Student: The target is a PAS domain-containing protein from Actinomycetes, or possibly one domain of it. What is the site like?

Target: MGRFTSPHRTGTRQSISPWIDYAALFSATPSPCLVLDPDLVIVDVNQAYLRATGRTAEDLIGQHILAAFPDNPGDPNADGVQNLRASLHRVLASQKPDSMGLQKYDIPLAGSPGTFEERWWCPINTPVLAPDGRLSWIIHRVEDVTELVRSAVRSGPQTAAGRGCGRR

Starting binder, an 87-residue minibinder: SSREELLELLLSMKDNQGGFFLKDALILLRVIRDMSLEEVLDVLDEAKEKRLEKAREEGDEEREERVRYYFRRMKKYIKRLFEAREQ

Folding the sequences together gives this model.
């Protein structure tokens, strides 16, 4: 009639290793990351993220991510909040990672309320699923590419009109 | 050629895992340095249509929406970069 299956008689124990201090690992990781709960509230943040954004854990933890990072009111084309919201909601709905691509998202300048610094990022939002398949967390990882963008803006195509005719 | 390199980059990107990793951003920013805005936009349109065609062949409506979204955003930011270059 049916097979009697033994209780879990073999298998690799994989979920937890007592030899890995995951808190220290997250803190030491050079990639800027923070962790959201399913309500998009910031529940943890690593040192790299704090350095990249000039914020403190006390300032960020417990805030909704969209409240913590409002759009720059000085940029009429700002779409960071819109795109971050859309990306996070796609992750919540699909339970699959979502890249925001190259994203301009200015951040407040520390010590100068209302003043924003230009920033360009490559954000990725990644779900973390519980063993039962429910979404437990979202990892929001960013890479600051601002200096790469600024370098590309300073360097334009070489003009043909300037060949061999220089004034120094 | 810069056109071929840009097209290859845009066709190879994964639209659900990171249309741009850091390495992709580096390649993009280098390649467009030697191109005009018009040339870049032409390649973006070509790449977009090729990816939409593939998504349609697979019946993947979710991918179609992501492709349209990412290319629309990329065009917006490309135009902003070229405007800044003309300063």

Tutor: It spans helices, strands and loops, mixing nonpolar and charged side chains. Every structure and outcome here is computed at the interface, not measured. Each mutant is compared with the parent, the best design so far. Changed residues are the binder's, and their contact partners are the target's.

Student: What happens with Glu62 to Pro and Tyr69 to Arg, in helix 4?

Tutor: The calculation disfavors them. Glu62 has no stable contact, while Tyr69 hydrogen-bonds to Asn83. The mutant cannot be placed reliably on the target. Proline may disrupt the helix, but either change could be responsible.

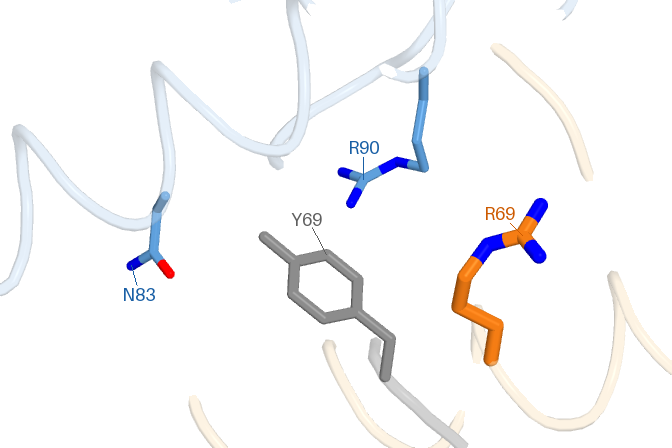
Tyr69 to Arg near Asn83 and Arg90, with the old side chain gray, the new one orange and target residues blue. In every panel, a dashed line is a polar contact in that particular model; a bond that most other predictions lack is treated as absent in the text.

Student: And Tyr77 to Val, in the same helix?

Tutor: It is favored and becomes the parent. Tyrosine hydrogen-bonds to Asp79 and Gln103 and lies against Leu102, Lys104 and Trp120; valine keeps only Leu102. However, the binder's Arg80 gains a salt bridge with Asp79 and packs against Trp120, so the smaller residue may make room for it.

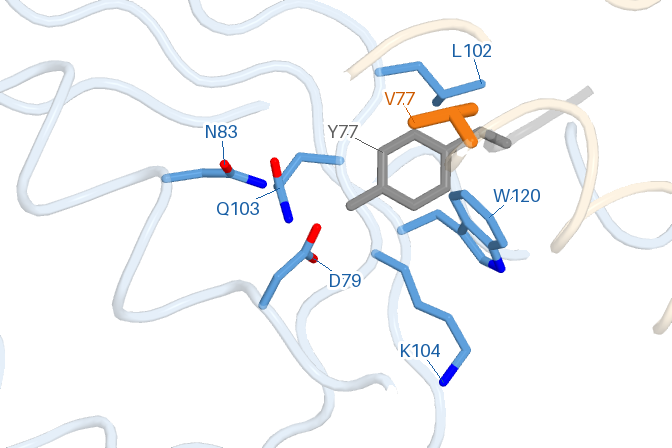
Tyr77 to Val, with the target's Asp79, Leu102, Gln103 and Trp120.

Student: What about Arg73 to Glu with Arg85 to Glu?

Tutor: This pair is disfavored. Arg73 hydrogen-bonds to Gln103 and the Met100 backbone, whereas glutamate only grazes Asn83, and the binder shifts. Glu85 keeps Val153 and adds a backbone hydrogen bond to Arg163. Losing the hydrogen-bond donor at 73 is a plausible cost, though it is not isolated.

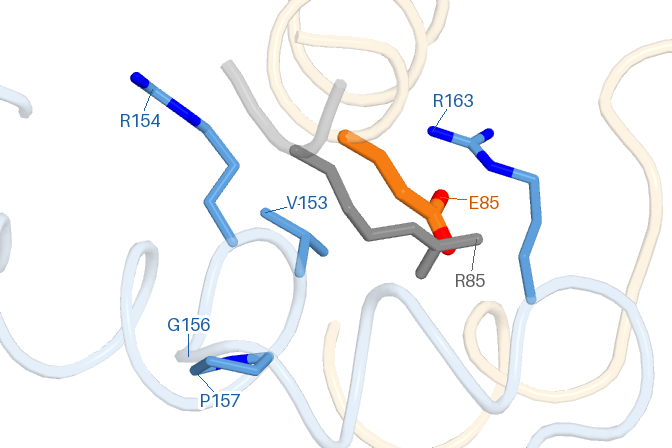
Arg85 to Glu, with the target's Val153, Pro157 and Arg163.

Student: Gln17 to Tyr, in the loop, with Leu81 to Tyr, in helix 4?

Tutor: The calculation disfavors this mutant. Position 17 trades a faint contact with Ser99 for one with Pro97. Leu81 rests on Trp120 and Val153, but tyrosine keeps only Val153, and the binder's Leu29 loses Leu148. The ring may be too bulky for that nonpolar patch.

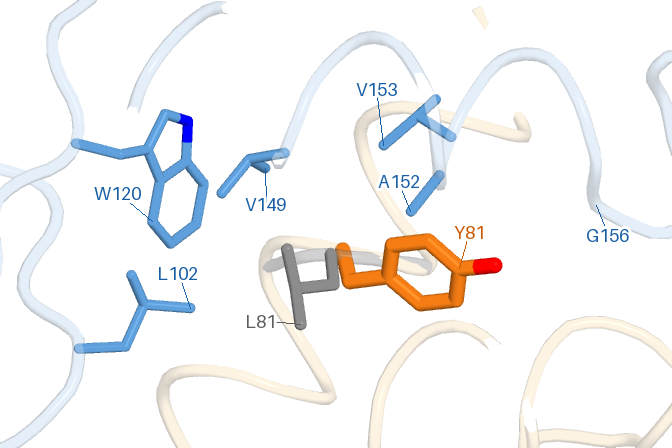
Leu81 to Tyr, with the target's Trp120, Val149 and Val153.

Student: How do Tyr69 to Phe and Arg80 to Glu fare?

Tutor: They leave the result about level, so the parent stays. Either ring at 69 lies against Arg90. Glu80 gives up salt bridges with Asp75 and Asp79 but still packs against Lys104 and Trp120. Removing the positive charge beside Lys104 may offset the loss.

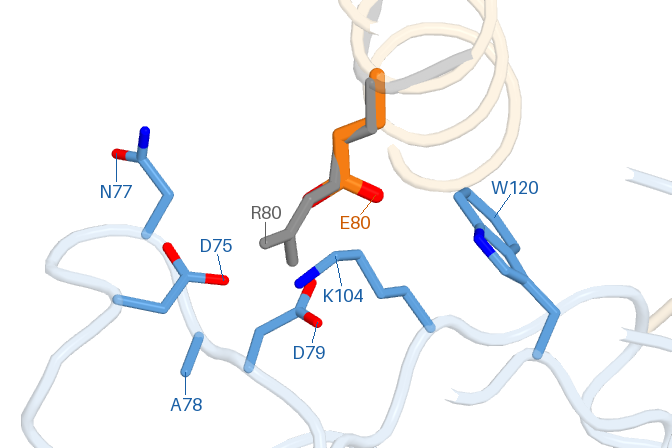
Arg80 to Glu, with the target's Asp75, Asp79, Lys104 and Trp120.

Student: Suppose Gln17 to Tyr comes with Phe21 to Gly, also in the loop.

Tutor: That is favored, and both are carried forward. Tyr17 now lies against Lys96 and Asp98 and pairs its backbone with Ser99, which Gly21 contacts more lightly than phenylalanine does. Glycine may let the loop settle differently, but it is not tested alone.

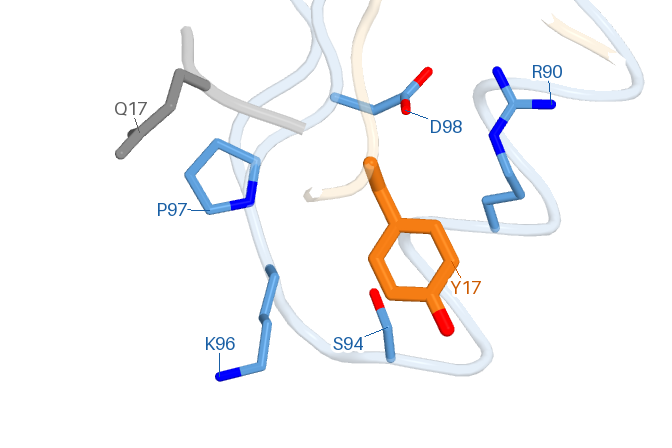
Gln17 to Tyr near the target's Lys96 and Asp98, with the old binder laid onto the new pose.

Student: What does Arg73 to Asn do?

Tutor: The calculation is essentially indifferent, and the parent stands. Asparagine hydrogen-bonds to Asn83 in place of arginine's bonds to Gln103 and the Met100 backbone. It also removes a like charge near Arg90, which may balance the exchange.

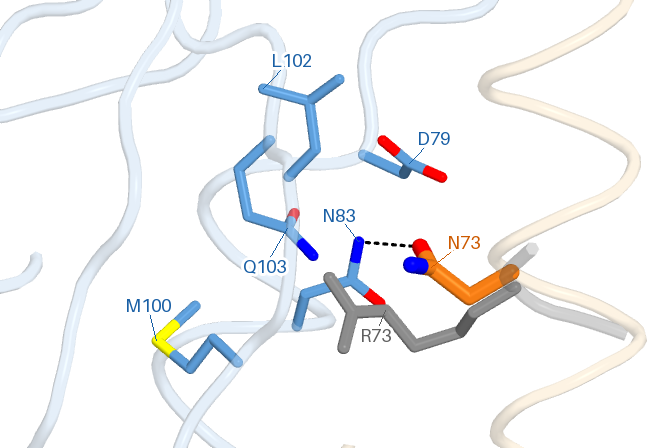
Arg73 to Asn, with the target's Asn83, Met100 and Gln103.

Student: And Leu29 to Gln, in helix 2?

Tutor: It is strongly disfavored. Leucine nestles against Leu148, Val149 and Ala152, while glutamine only brushes Ala152. The binder shifts, and its Leu26 loses Leu148 too. A polar amide probably cannot replace leucine on this hydrophobic helix face.

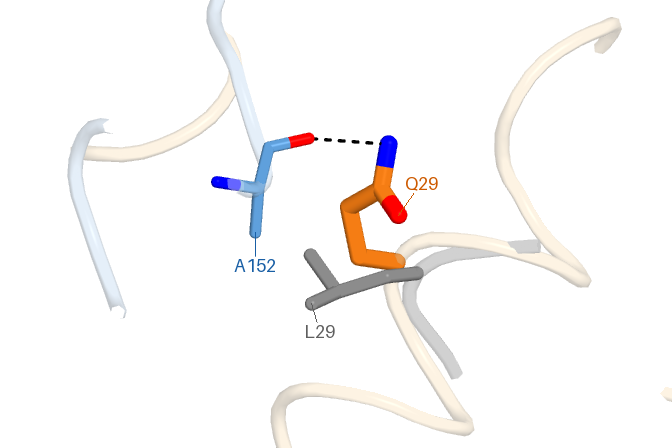
Leu29 to Gln near the target's Ala152, with the old binder laid onto the new pose.

Student: What of Phe20 to Leu, Tyr69 to Phe and Arg85 to Glu together?

Tutor: The calculation disfavors them by a wide margin. The backbone hydrogen bond at loop position 20 moves from Ser99 to Leu102, and Phe69 leaves Arg90. Glu85 gains contact around Pro157 and Gln158, but the binder repositions and its Leu29 loses Val149. No single change can be blamed.

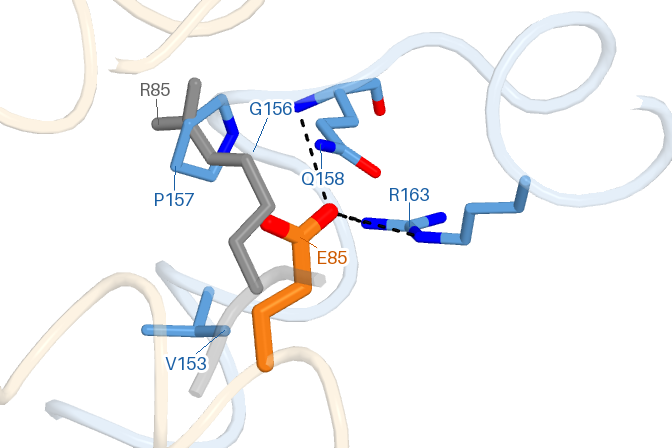
Arg85 to Glu, with the target's Val153, Pro157 and Gln158.

Student: Tyr17 to Trp with Leu26 to Ala?

Tutor: This mutant is favored and takes over as parent. Trp17 leaves Lys96 and Asp98 for Met100 and Gly101, while Ala26, in helix 2, still reaches Leu148. The binder's Phe20 gains Leu102 and Cys122, and its Asn16 hydrogen-bonds to the Pro97 backbone. The loop may be better seated, through either change or both.

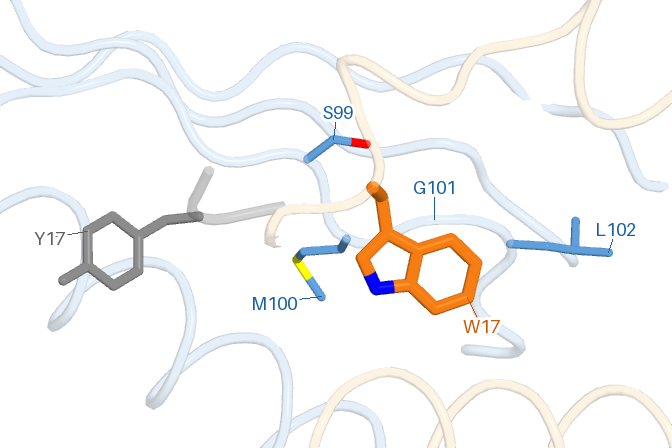
Tyr17 to Trp near the target's Met100 and Gly101, with the old binder laid onto the new pose.

Student: What if Trp17 then goes to Glu?

Tutor: It makes little difference, so the parent remains. Glutamate gives up Met100 and Gly101 and just skims Pro97, while the binder's Arg80 regains Trp120. The large ring appears dispensable, which suggests it is not the main source of the previous gain.

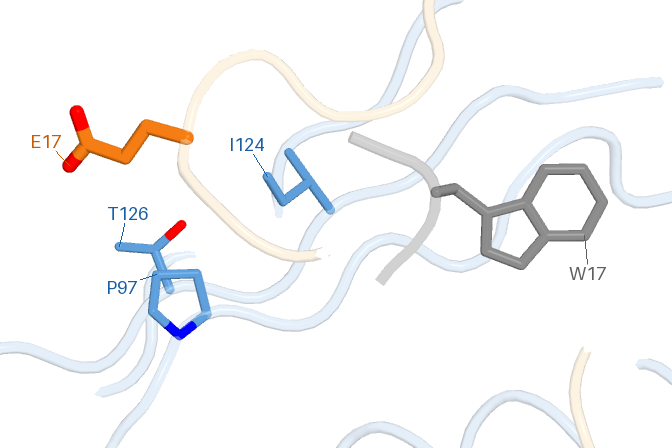
Trp17 to Glu near the target's Pro97 and Ile124, with the old binder laid onto the new pose.

Student: How about Leu22 to Ala, in helix 2, with Tyr69 to Phe?

Tutor: They are neither favored nor disfavored, and are not kept. Leucine's packing against Glu143 and Val145 gives way to a backbone hydrogen bond with Glu143. Phe69, lacking the hydroxyl, loses Asn83 and rests on Arg90. These trades may cancel.

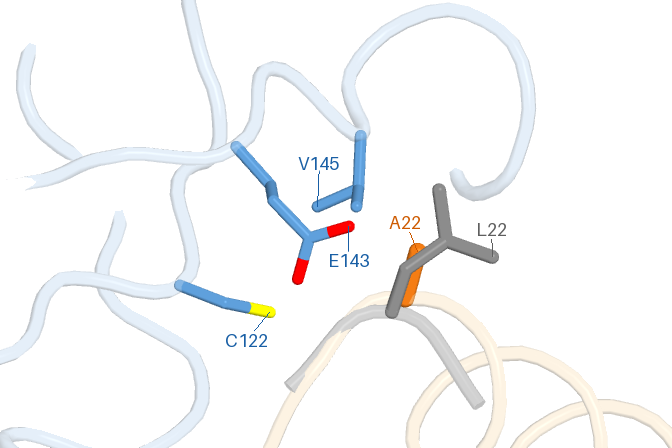
Leu22 to Ala, with the target's Glu143 and Val145.

Student: And Ala84 to Glu, in helix 4?

Tutor: The outcome is about the same, leaving the parent in place. Alanine touches Val153, whereas glutamate sits near the like-charged Glu118. That looks unhelpful, but the binder's Arg80 picks up Trp120, perhaps compensating.

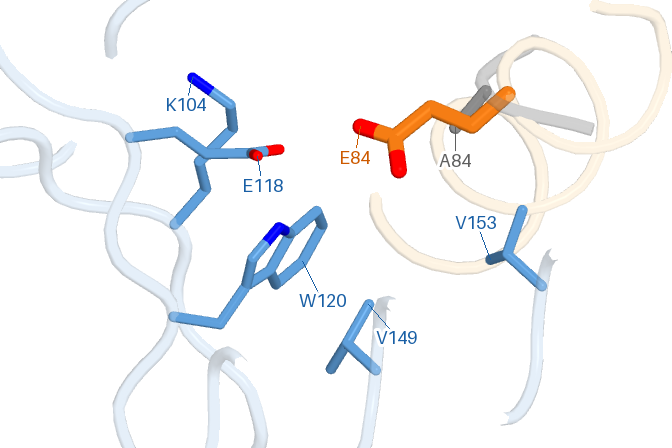
Ala84 to Glu, with the target's Glu118, Trp120 and Val153.

Student: What about combining Met13 to Ser, Trp17 to Glu and Leu22 to Ala?

Tutor: The calculation favors the combination, making it the parent. Position 13, in helix 1, has no lasting contact either way, and Glu17 only grazes Ile124. Ala22 packs against Glu143 and hydrogen-bonds to it through the backbone. In helix 4, Arg66 gains Arg90, Tyr69 gains Ala86, and Arg73 reaches the Leu102 backbone. Smaller side chains may permit a closer fit, but none earns the credit alone.

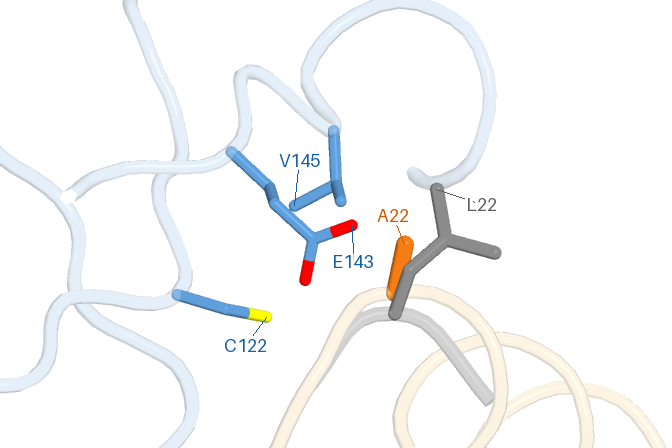
Leu22 to Ala, with the target's Cys122, Glu143 and Val145.

Student: Tyr69 to Gln with Lys76 to Ile?

Tutor: The calculation sees little to choose, so nothing is adopted. Gln69 replaces tyrosine's contacts with Asn83, Ala86 and Arg90 by a hydrogen bond to Arg90. Ile76 loses lysine's salt bridge with Asp79, but the binder's Arg80 switches there from Asp75, possibly covering the loss.

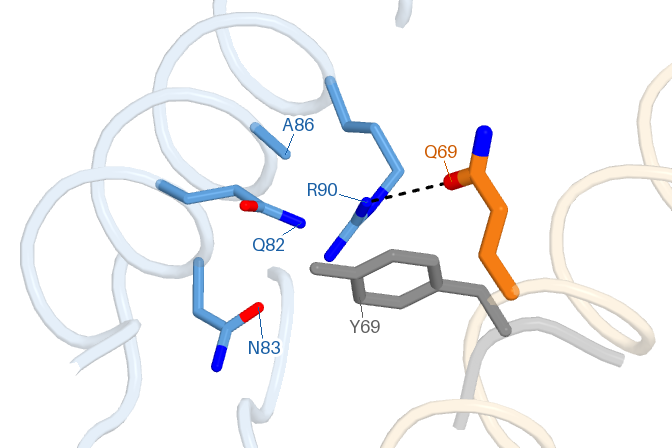
Tyr69 to Gln, with the target's Asn83, Ala86 and Arg90.

Student: What happens with Asn16 to Pro, Tyr69 to Phe and Ala84 to Glu?

Tutor: They are disfavored. Pro16 adds a backbone pairing with Ser99 where asparagine has no stable contact. But Phe69 loses Asn83 and Ala86, Glu84 approaches Glu118, and the binder's Arg73 lets go of the Leu102 backbone. Costs tolerated in earlier mutants may add up here.

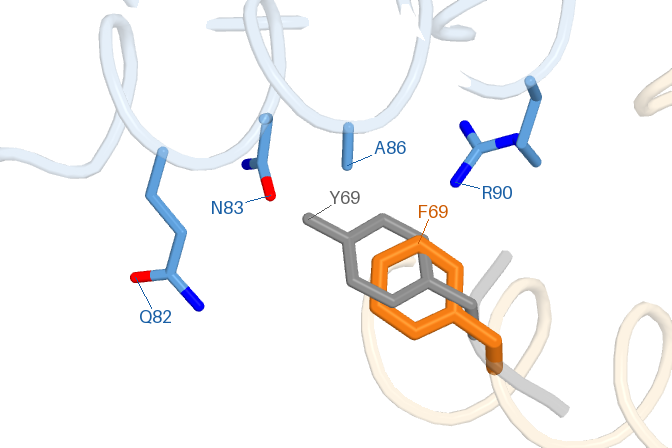
Tyr69 to Phe, with the target's Asn83, Ala86 and Arg90.

Student: And Asn16 to Pro with Arg73 to Asn?

Tutor: The result is roughly unchanged, and the parent holds. Pro16 again pairs with Ser99. Asn73 loses the packing against Asn83 but keeps arginine's hydrogen bonds to Gln103 and the Met100 and Leu102 backbones, suggesting that a neutral donor can serve here.

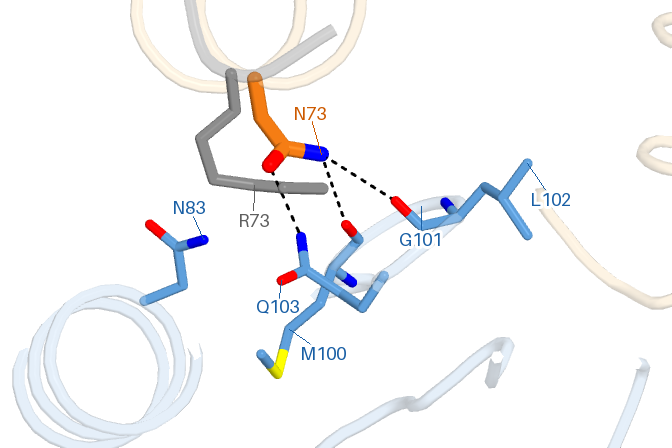
Arg73 to Asn, with the target's Met100, Leu102 and Gln103.

Student: Which design is best overall?

Tutor: The current parent, which the calculation strongly favors over the start, with a confidently predicted interface. Its net changes are Met13 to Ser, Gln17 to Glu, Phe21 to Gly, Leu22 to Ala, Leu26 to Ala and Tyr77 to Val.

Final binder: SSREELLELLLSSKDNEGGFGAKDAAILLRVIRDMSLEEVLDVLDEAKEKRLEKAREEGDEEREERVRYYFRRMKKVIKRLFEAREQ

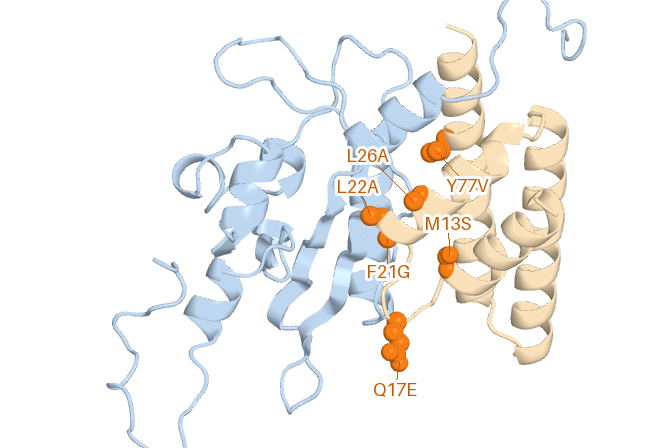
The whole final complex, with the target pale blue, the binder pale orange and side chains that differ from the start as orange spheres.

Student: So what does this target want from a binder?

Tutor: The predictions favor nonpolar packing, most clearly binder Leu29 against the target's Leu148, Val149 and Ala152. Binder Phe20 covers Gly101, Leu102 and Cys122, and Leu81 rests on Trp120, though neither is changed alone. At binder position 77, valine is favored over tyrosine, and small residues at 21, 22 and 26 appear in favored combinations.

Polar contacts are more forgiving. Binder position 73 suits a donor, arginine or asparagine, near the target's Met100 to Gln103. Tyr69 meets the target's Asn83 and Arg90, while Lys76 and Arg80 meet its Asp79 and Asp75, yet each can be replaced in some mutant. Position 17 needs no ring.

Above all, the predictions argue against a polar residue like glutamine at 29. Less certainly, since these changes come with others, they discourage proline at 62, arginine at 69, leucine at 20, tyrosine at 81, and glutamate at 73 or 85.